The starting design is an antibody Fv, made of heavy (HC) and light (LC) variable domains, that sits against strands and a loop of a META domain-containing protein from Paracoccaceae. All structures and binding effects here are computational predictions, with no experiments behind them.

Target: MRRALLALPLALLACVQTPELRPYPWKLVSIGGKPFAATATFALDESGKRVSGQAPCNTWSGRIVTTPSPEWAIRDVVSTEMACPDLAAEQEFYAGLARATHMAVGIGYLRLTDTKGFTMEFVPLAP

Starting design: VH: QVQLQHSGGGLEQPGGSLRISCAASGFTSDYDAFSWVRQAPGKGLQWVSTINFYEDSIHYADSVRGRFTVSRDTSKNMVYLQMNSLRVEDTALYYCVKHQGFRDFWGQGTLVTVSS VL: DIQMTQSPATLSVSPGETVTLSCRASQSIGSELAWYRHKAGQAPMILVSGASNRASGAPARFSGSGYGTEFTLTITSLQSEDFAVYYCLQKGEYYLTFGQGTKVEVK

Structure prediction before any mutation:
Amino acid sequence: MRRALLALPLALLACVQTPELRPYPWKLVSIGGKPFAATATFALDESGKRVSGQAPCNTWSGRIVTTPSPEWAIRDVVSTEMACPDLAAEQEFYAGLARATHMAVGIGYLRLTDTKGFTMEFVPLAP
Amino acid sequence: QVQLQHSGGGLEQPGGSLRISCAASGFTSDYDAFSWVRQAPGKGLQWVSTINFYEDSIHYADSVRGRFTVSRDTSKNMVYLQMNSLRVEDTALYYCVKHQGFRDFWGQGTLVTVSS
Amino acid sequence: DIQMTQSPATLSVSPGETVTLSCRASQSIGSELAWYRHKAGQAPMILVSGASNRASGAPARFSGSGYGTEFTLTITSLQSEDFAVYYCLQKGEYYLTFGQGTKVEVK
């Protein structure tokens, strides 16, 4: 009769979540297990529903999609339309965002994954 | 190559205090964090505490909360663990661990012994 | 709190054998699992991060797999330095959680 109540209360209290995606920027450091040499960043906006940042050639933004649970993905990416020498890296970055469906935050890092071996790995930028 | 040098450690009595420290050298980054991990004699590894670069995320295992304080001096690449109200069960080899993105670097540890 | 349970507790094997170690989380941790080898008298050495990403410097004979609550480490062709204690480790946002360890010893 009380089994469900005992499973939840302390875990929920211990999980007063600061936003897992903190408002300061994240910088991509690897994609597909390989170092990413160009600049790609994102930060959460105040709503908690969108992200924006710098891609290798362009500024960009996208919508956070969290349904169905436990998915977390960036979709509906829009960007400025500047060409630069790093367009191939930018295309790789956008393709990675489109592929990733899950997010995890650990001590000093963030990982996007498709749960099948693909990863994008980020670290926080200094203020 | 990141290297971690421990200092401090030694013998204390129950109820006493001790401060241990760890100095990082080599590559450092503003995205790092440090953890303390300990291993009591004959036991496995146990997490003790974590502090991030910005010192706005500081956490402790239940067994040490209120007694231990982790701190850092980022300009010197130092991390410290102040251990107060020591207990016999705090006897362990204490490792510092530097988290640099997805890489973890471990020191060789320093021994803390708490006995009468 | 998340609990990490390793099996077996002890594994007796001969050099050159292939072994698989298991780690179970009490709730989903996604891919946020690392494997460590710990030889007495030495610092723990990371072998795998992100459940399946072999760490820089780790020998190619180590491979990890799993997602969610079930994880494995496979060691092919055991070497003398592989007779040690192995830990799985959940890397949470705020803390680390270790399994109790699997001791791999010579038969």

Binder residues carry HC or LC and are numbered sequentially along each chain; unprefixed residues belong to the target. HC T50, HC H99 and LC L96 gather around the loop residue I107. HC F102 lies against V29, Y109, R111 and E121, while LC E32 reaches A104, Y109 and R111. Elsewhere, HC Y31 touches P124, HC Y54 meets Y24 and P127, and HC D56 pairs with R22. Each step is compared with the parent sequence, the best design so far.

Were the binder to take on HC H99R and LC E32P, the predicted result would be a large loss of binding. No reliable pose emerges. Proline cannot reproduce the glutamate's hydrogen bond to Y109 or salt bridge with R111, and arginine may fit poorly against I107, but the two effects cannot be separated.

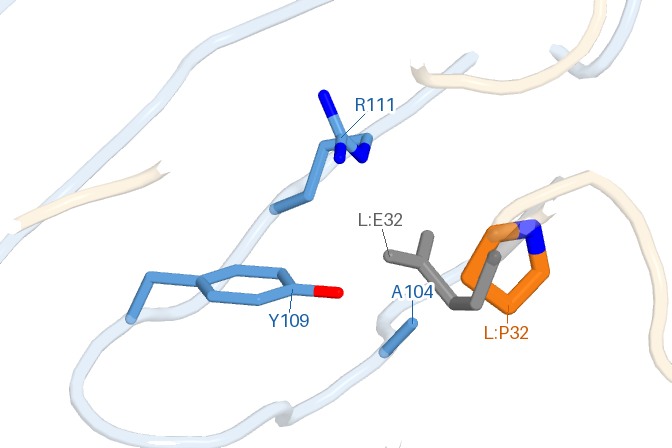
LC E32P near A104, Y109 and R111, with the variant laid onto the earlier pose (old side chain gray, new orange, target residues blue). Here and below, any dashes link polar atoms that lie close in one sampled model; only those that persist from model to model count as bonds in the text.

If the binder undergoes HC S29Y and LC K91E, its complex is expected to form far less readily. HC S29, in CDR-H1, has no consistent contact, and LC K91, in CDR-L3, only grazes G106 and Y109. Added bulk or reversed charge could be responsible, but the variant has no dependable pose to inspect.

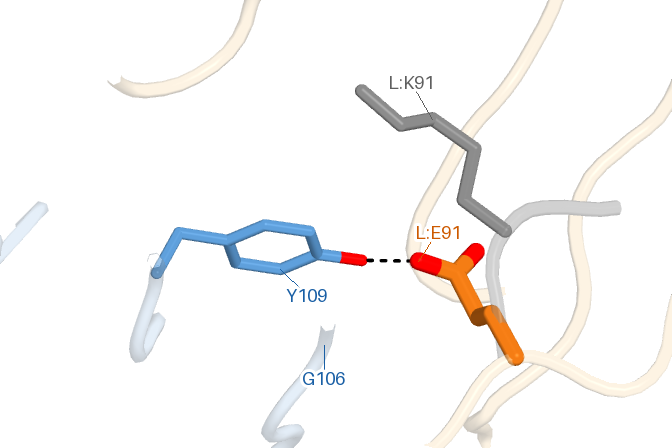
LC K91E with G106 and Y109.

Once HC G101M and LC Y95L are made, the modelled interaction is severely undermined, and placement becomes uncertain. The CDR-H3 glycine brushes I107, G108, Y109 and V123, so methionine may lack room. LC Y95 has no lasting target contact, though it could support the binder's own loops.

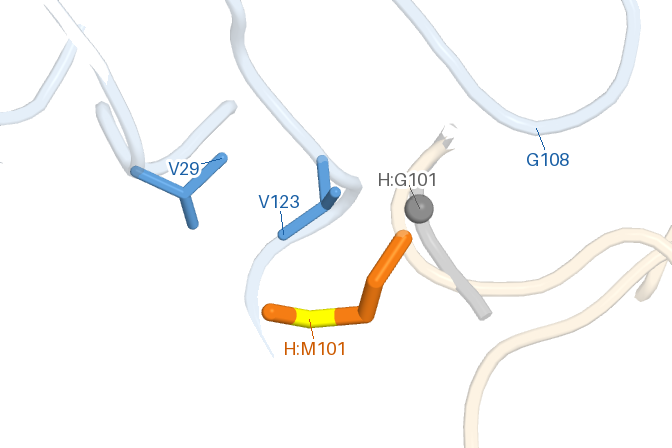
HC G101M with V29, G108 and V123.

With HC G101P and LC E93Q, the predicted result is a steep loss of binding, again without a trustworthy pose. Proline restricts a backbone that glycine leaves flexible, while glutamine removes a CDR-L3 charge lying near Q17, G106 and I107. Either might matter.

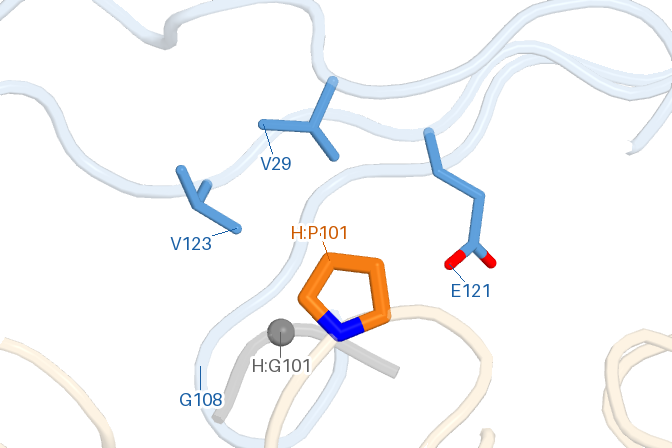
HC G101P with V29, G108, E121 and V123.

If the binder undergoes HC G101Y and LC K91L, the complex is predicted to form much less readily. The variant finds no convincing pose. A large ring may crowd the glycine's place against the target loop, although the lysine near Y109 is lost at the same time.

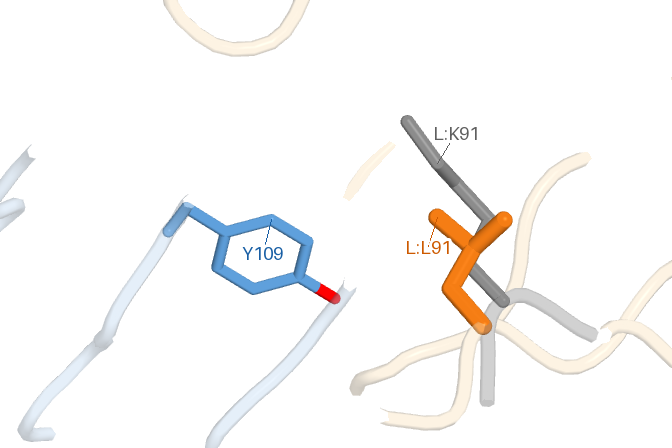
LC K91L with Y109.

Once LC E32L is made alone, the computed interaction is badly undermined and no clear pose remains. Leucine could plausibly pack against A104 and Y109, but it can neither hydrogen-bond to Y109 nor pair with R111. This suggests that the CDR-L1 glutamate's polar end is what matters.

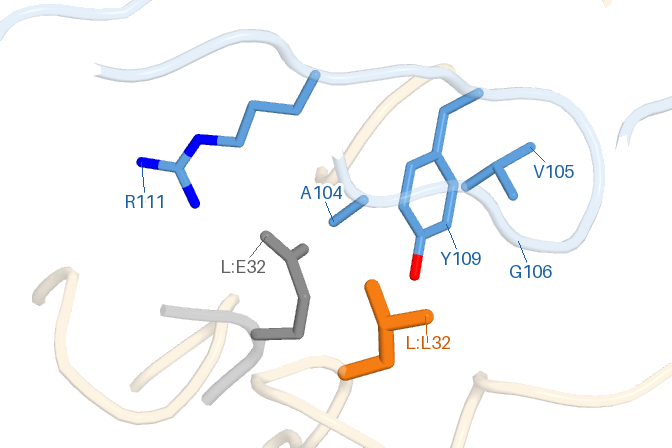
LC E32L with A104, V105, G106, Y109 and R111.

Were the binder to take on HC Y54V and LC G30Y, the predicted result would be improved binding. In CDR-H2, valine gives up the tyrosine's contacts with Y24 and P127. In CDR-L1, the new tyrosine rests on H102, where glycine had no regular partner.

Around them, HC Y31 gains Y24, LC Y67 gains D114 and LC K91 settles against Y109, while LC E32 loses its packing on Y109. The added aromatic contact may help, but neither replacement can take sole credit. Both enter the parent sequence.

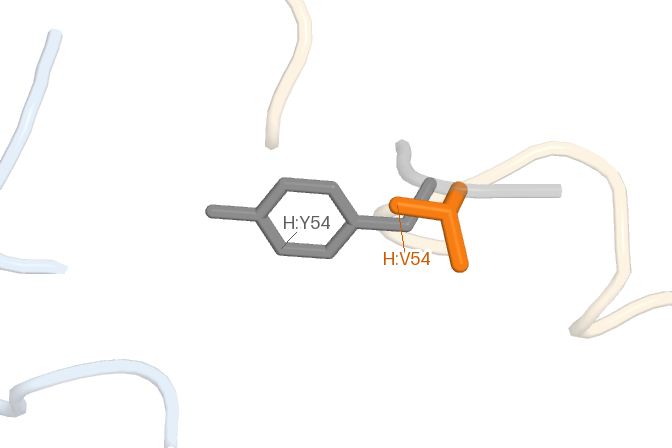
HC Y54V, with the old binder laid onto the new pose and no target residue close enough to draw.

If this parent sequence undergoes HC G101P alone, the complex is expected to form far less readily. Proline presses on Y109 and V123, which glycine only skims, and HC A33 gains I107. However, HC F102 leaves Y109 and R111 while picking up S30, and HC Y31 loses Y24. Closer packing at one position apparently displaces a more useful neighbour.

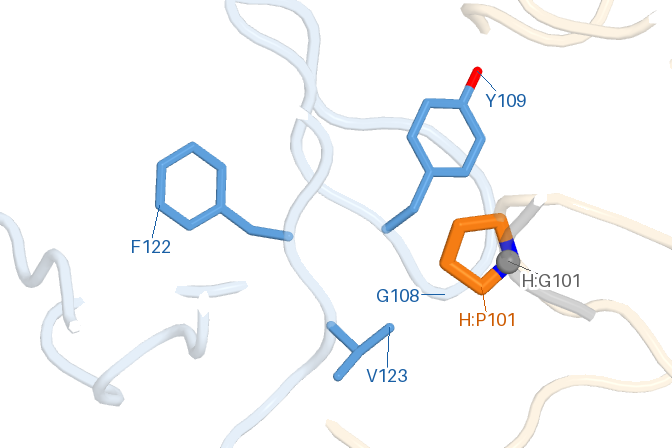
HC G101P with G108, Y109, F122 and V123.

Once HC Y31M and LC S49E are made, the modelled interaction is strengthened. The flexible methionine keeps the tyrosine's contacts with Y24 and A126 and adds P124. In the framework, where serine only just reaches R111 and E121, glutamate forms a salt bridge with R111 at the price of lying near the like-charged E121. Either replacement could supply the gain, and both are carried forward.

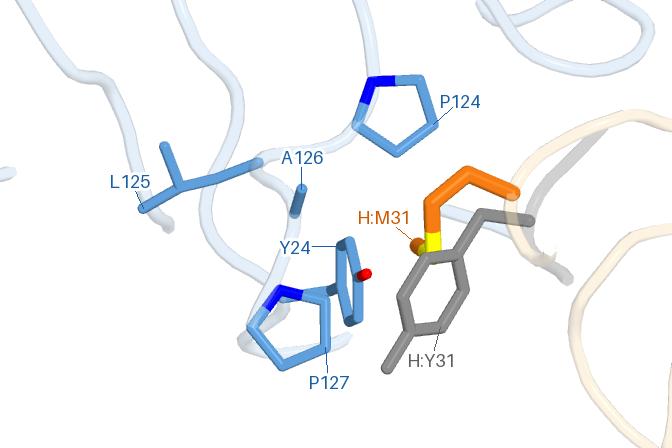
HC Y31M with Y24, P124, A126 and P127, the old binder laid onto the new pose.

With HC F102L and LC G92S, the predicted result is a loss of binding. Leucine retains Y109, R111 and E121, adding a backbone hydrogen bond to E121, but lacks the phenylalanine's reach to F122 and V123. Serine, like the glycine before it, only grazes V105 and Y109.

The pose shifts: LC S31 gains a hydrogen bond to R111, while LC E49 loses its salt bridge and moves away from E121. The broad ring may suit this surface better, though the serine could also drive the shift.

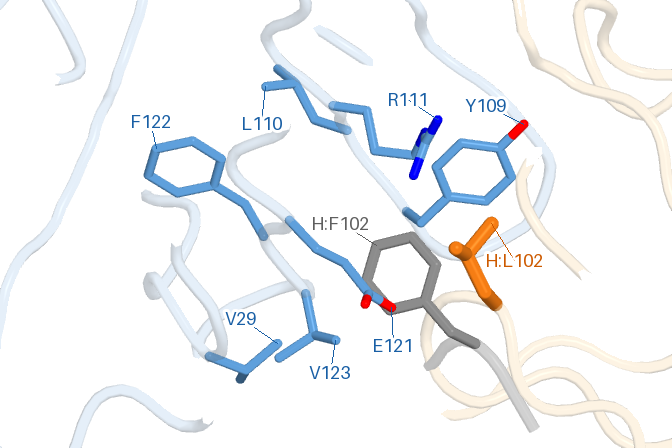
HC F102L with Y109, R111, E121, F122 and V123.

If the binder undergoes HC G101Q and LC L96Y, its complex is predicted to form much less readily, with no credible pose. Both replacements add bulk beside I107, where the glycine sits close and the leucine provides a nonpolar contact. Crowding is a reasonable guess.

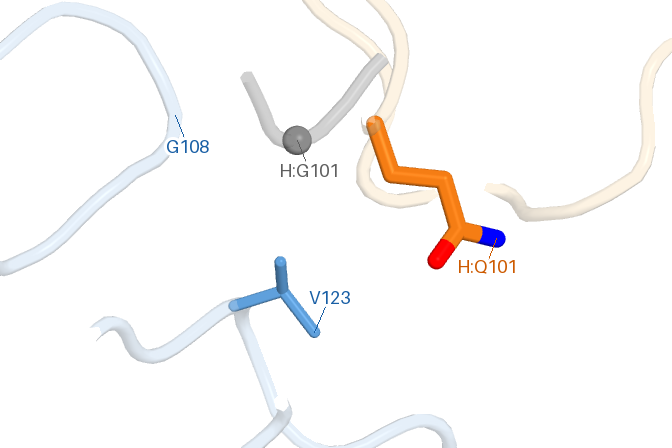
HC G101Q with G108 and V123, the variant laid onto the earlier pose.

Once LC Y94N is made, the computed interaction is strengthened, and the replacement joins the parent sequence. The CDR-L3 tyrosine lies against Q17, whereas asparagine only brushes I107, and HC A33 now packs against I107 too. The smaller residue may let the binder close more snugly around that loop.

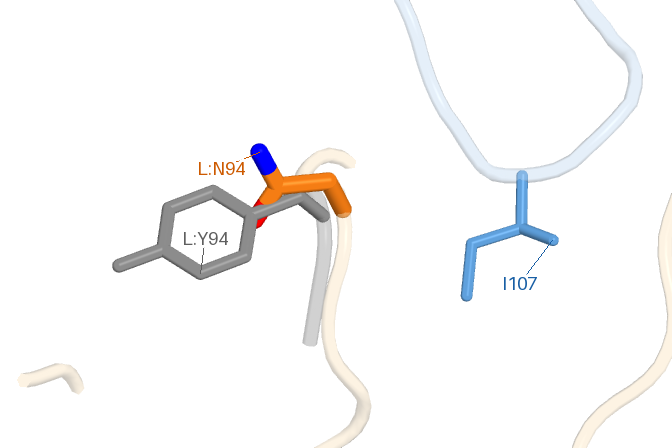
LC Y94N with I107, the old binder laid onto the new pose.

Were the binder to take on LC S52H and LC E93L, the predicted result would be a large loss of binding. Neither serine nor histidine holds a target contact from this CDR-L2 position. Where glutamate skims V105, G106 and I107, leucine skims Y24 and I107. The pose moves and HC A33 loses I107, hinting at a poorer fit around the loop.

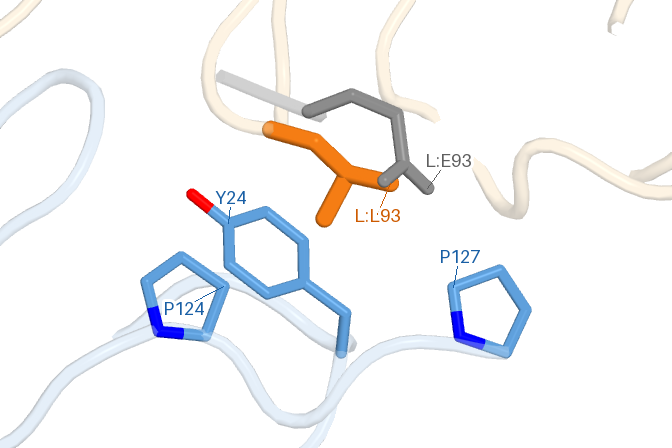
LC E93L with Y24, P124 and P127, the old binder laid onto the new pose.

If the binder undergoes LC S52H alone, the complex is expected to form less readily. Unlike serine, histidine hydrogen-bonds to the backbone of G117, and LC N53 gains a hydrogen bond to E121. Yet HC A33 again loses I107. New hydrogen bonds evidently need not outweigh small changes in fit elsewhere.

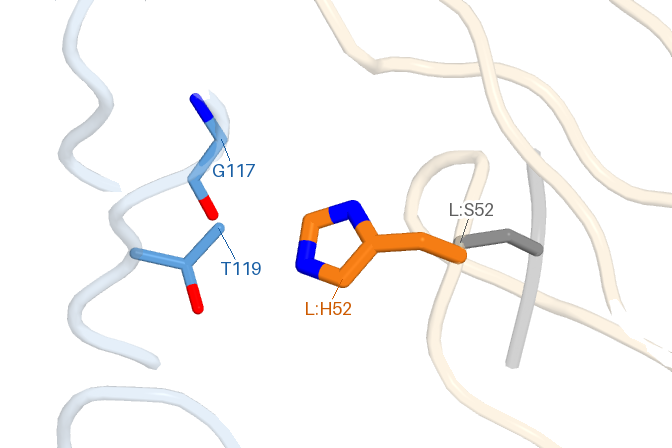
LC S52H with G117 and T119.

Once LC E93L is made alone, the modelled interaction is greatly undermined. Leucine keeps the glutamate's light touches on V105, G106 and I107, and HC A33 loses I107. These modest changes do not explain so large a drop, though a hydrophobic residue may be ill suited here.

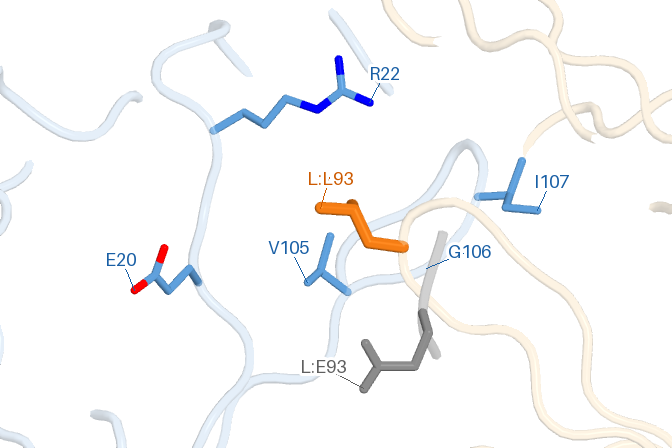
LC E93L with E20, R22, V105, G106 and I107, the old binder laid onto the new pose.

The best design overall carries HC Y31M, HC Y54V, LC G30Y, LC S49E and LC Y94N. It is predicted to bind far better than the starting design, with moderate confidence in the interface.

Final design: VH: QVQLQHSGGGLEQPGGSLRISCAASGFTSDMDAFSWVRQAPGKGLQWVSTINFVEDSIHYADSVRGRFTVSRDTSKNMVYLQMNSLRVEDTALYYCVKHQGFRDFWGQGTLVTVSS VL: DIQMTQSPATLSVSPGETVTLSCRASQSIYSELAWYRHKAGQAPMILVEGASNRASGAPARFSGSGYGTEFTLTITSLQSEDFAVYYCLQKGENYLTFGQGTKVEVK

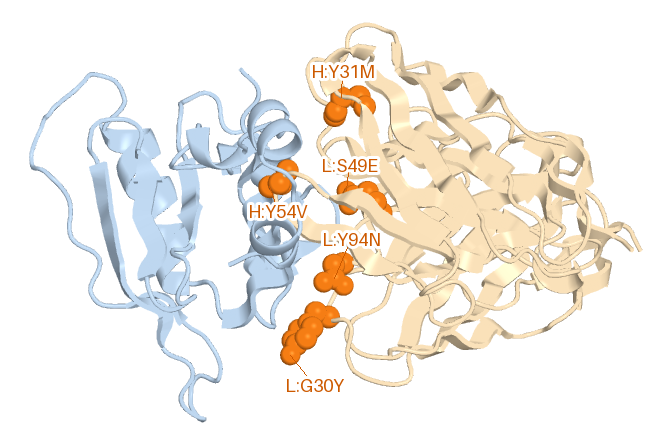
The whole final complex, with the target pale blue, the binder pale orange and side chains that differ from the start as orange spheres.

For this target, the predictions favor a close fit around I107, provided by HC A33, HC T50, HC H99 and LC L96, together with a grip on Y109 and R111. That grip uses an aromatic ring at HC F102 and a carboxylate at LC E32, supported by LC E49 pairing with R111 and by LC K91, which packs on Y109 and makes a backbone hydrogen bond to it. In the final model, LC Y30 adds a ring against H102, and the small, nonpolar HC V54 meets W26 and P124. Asparagine is preferred to tyrosine at LC position 94.

The predictions also favor keeping HC G101: every variant replacing it fares far worse, although only proline is tested alone. They argue against leucine in place of LC E32 or LC E93, against histidine at LC S52, and against extra contacts that come at the expense of the fit around I107, Y109 and R111.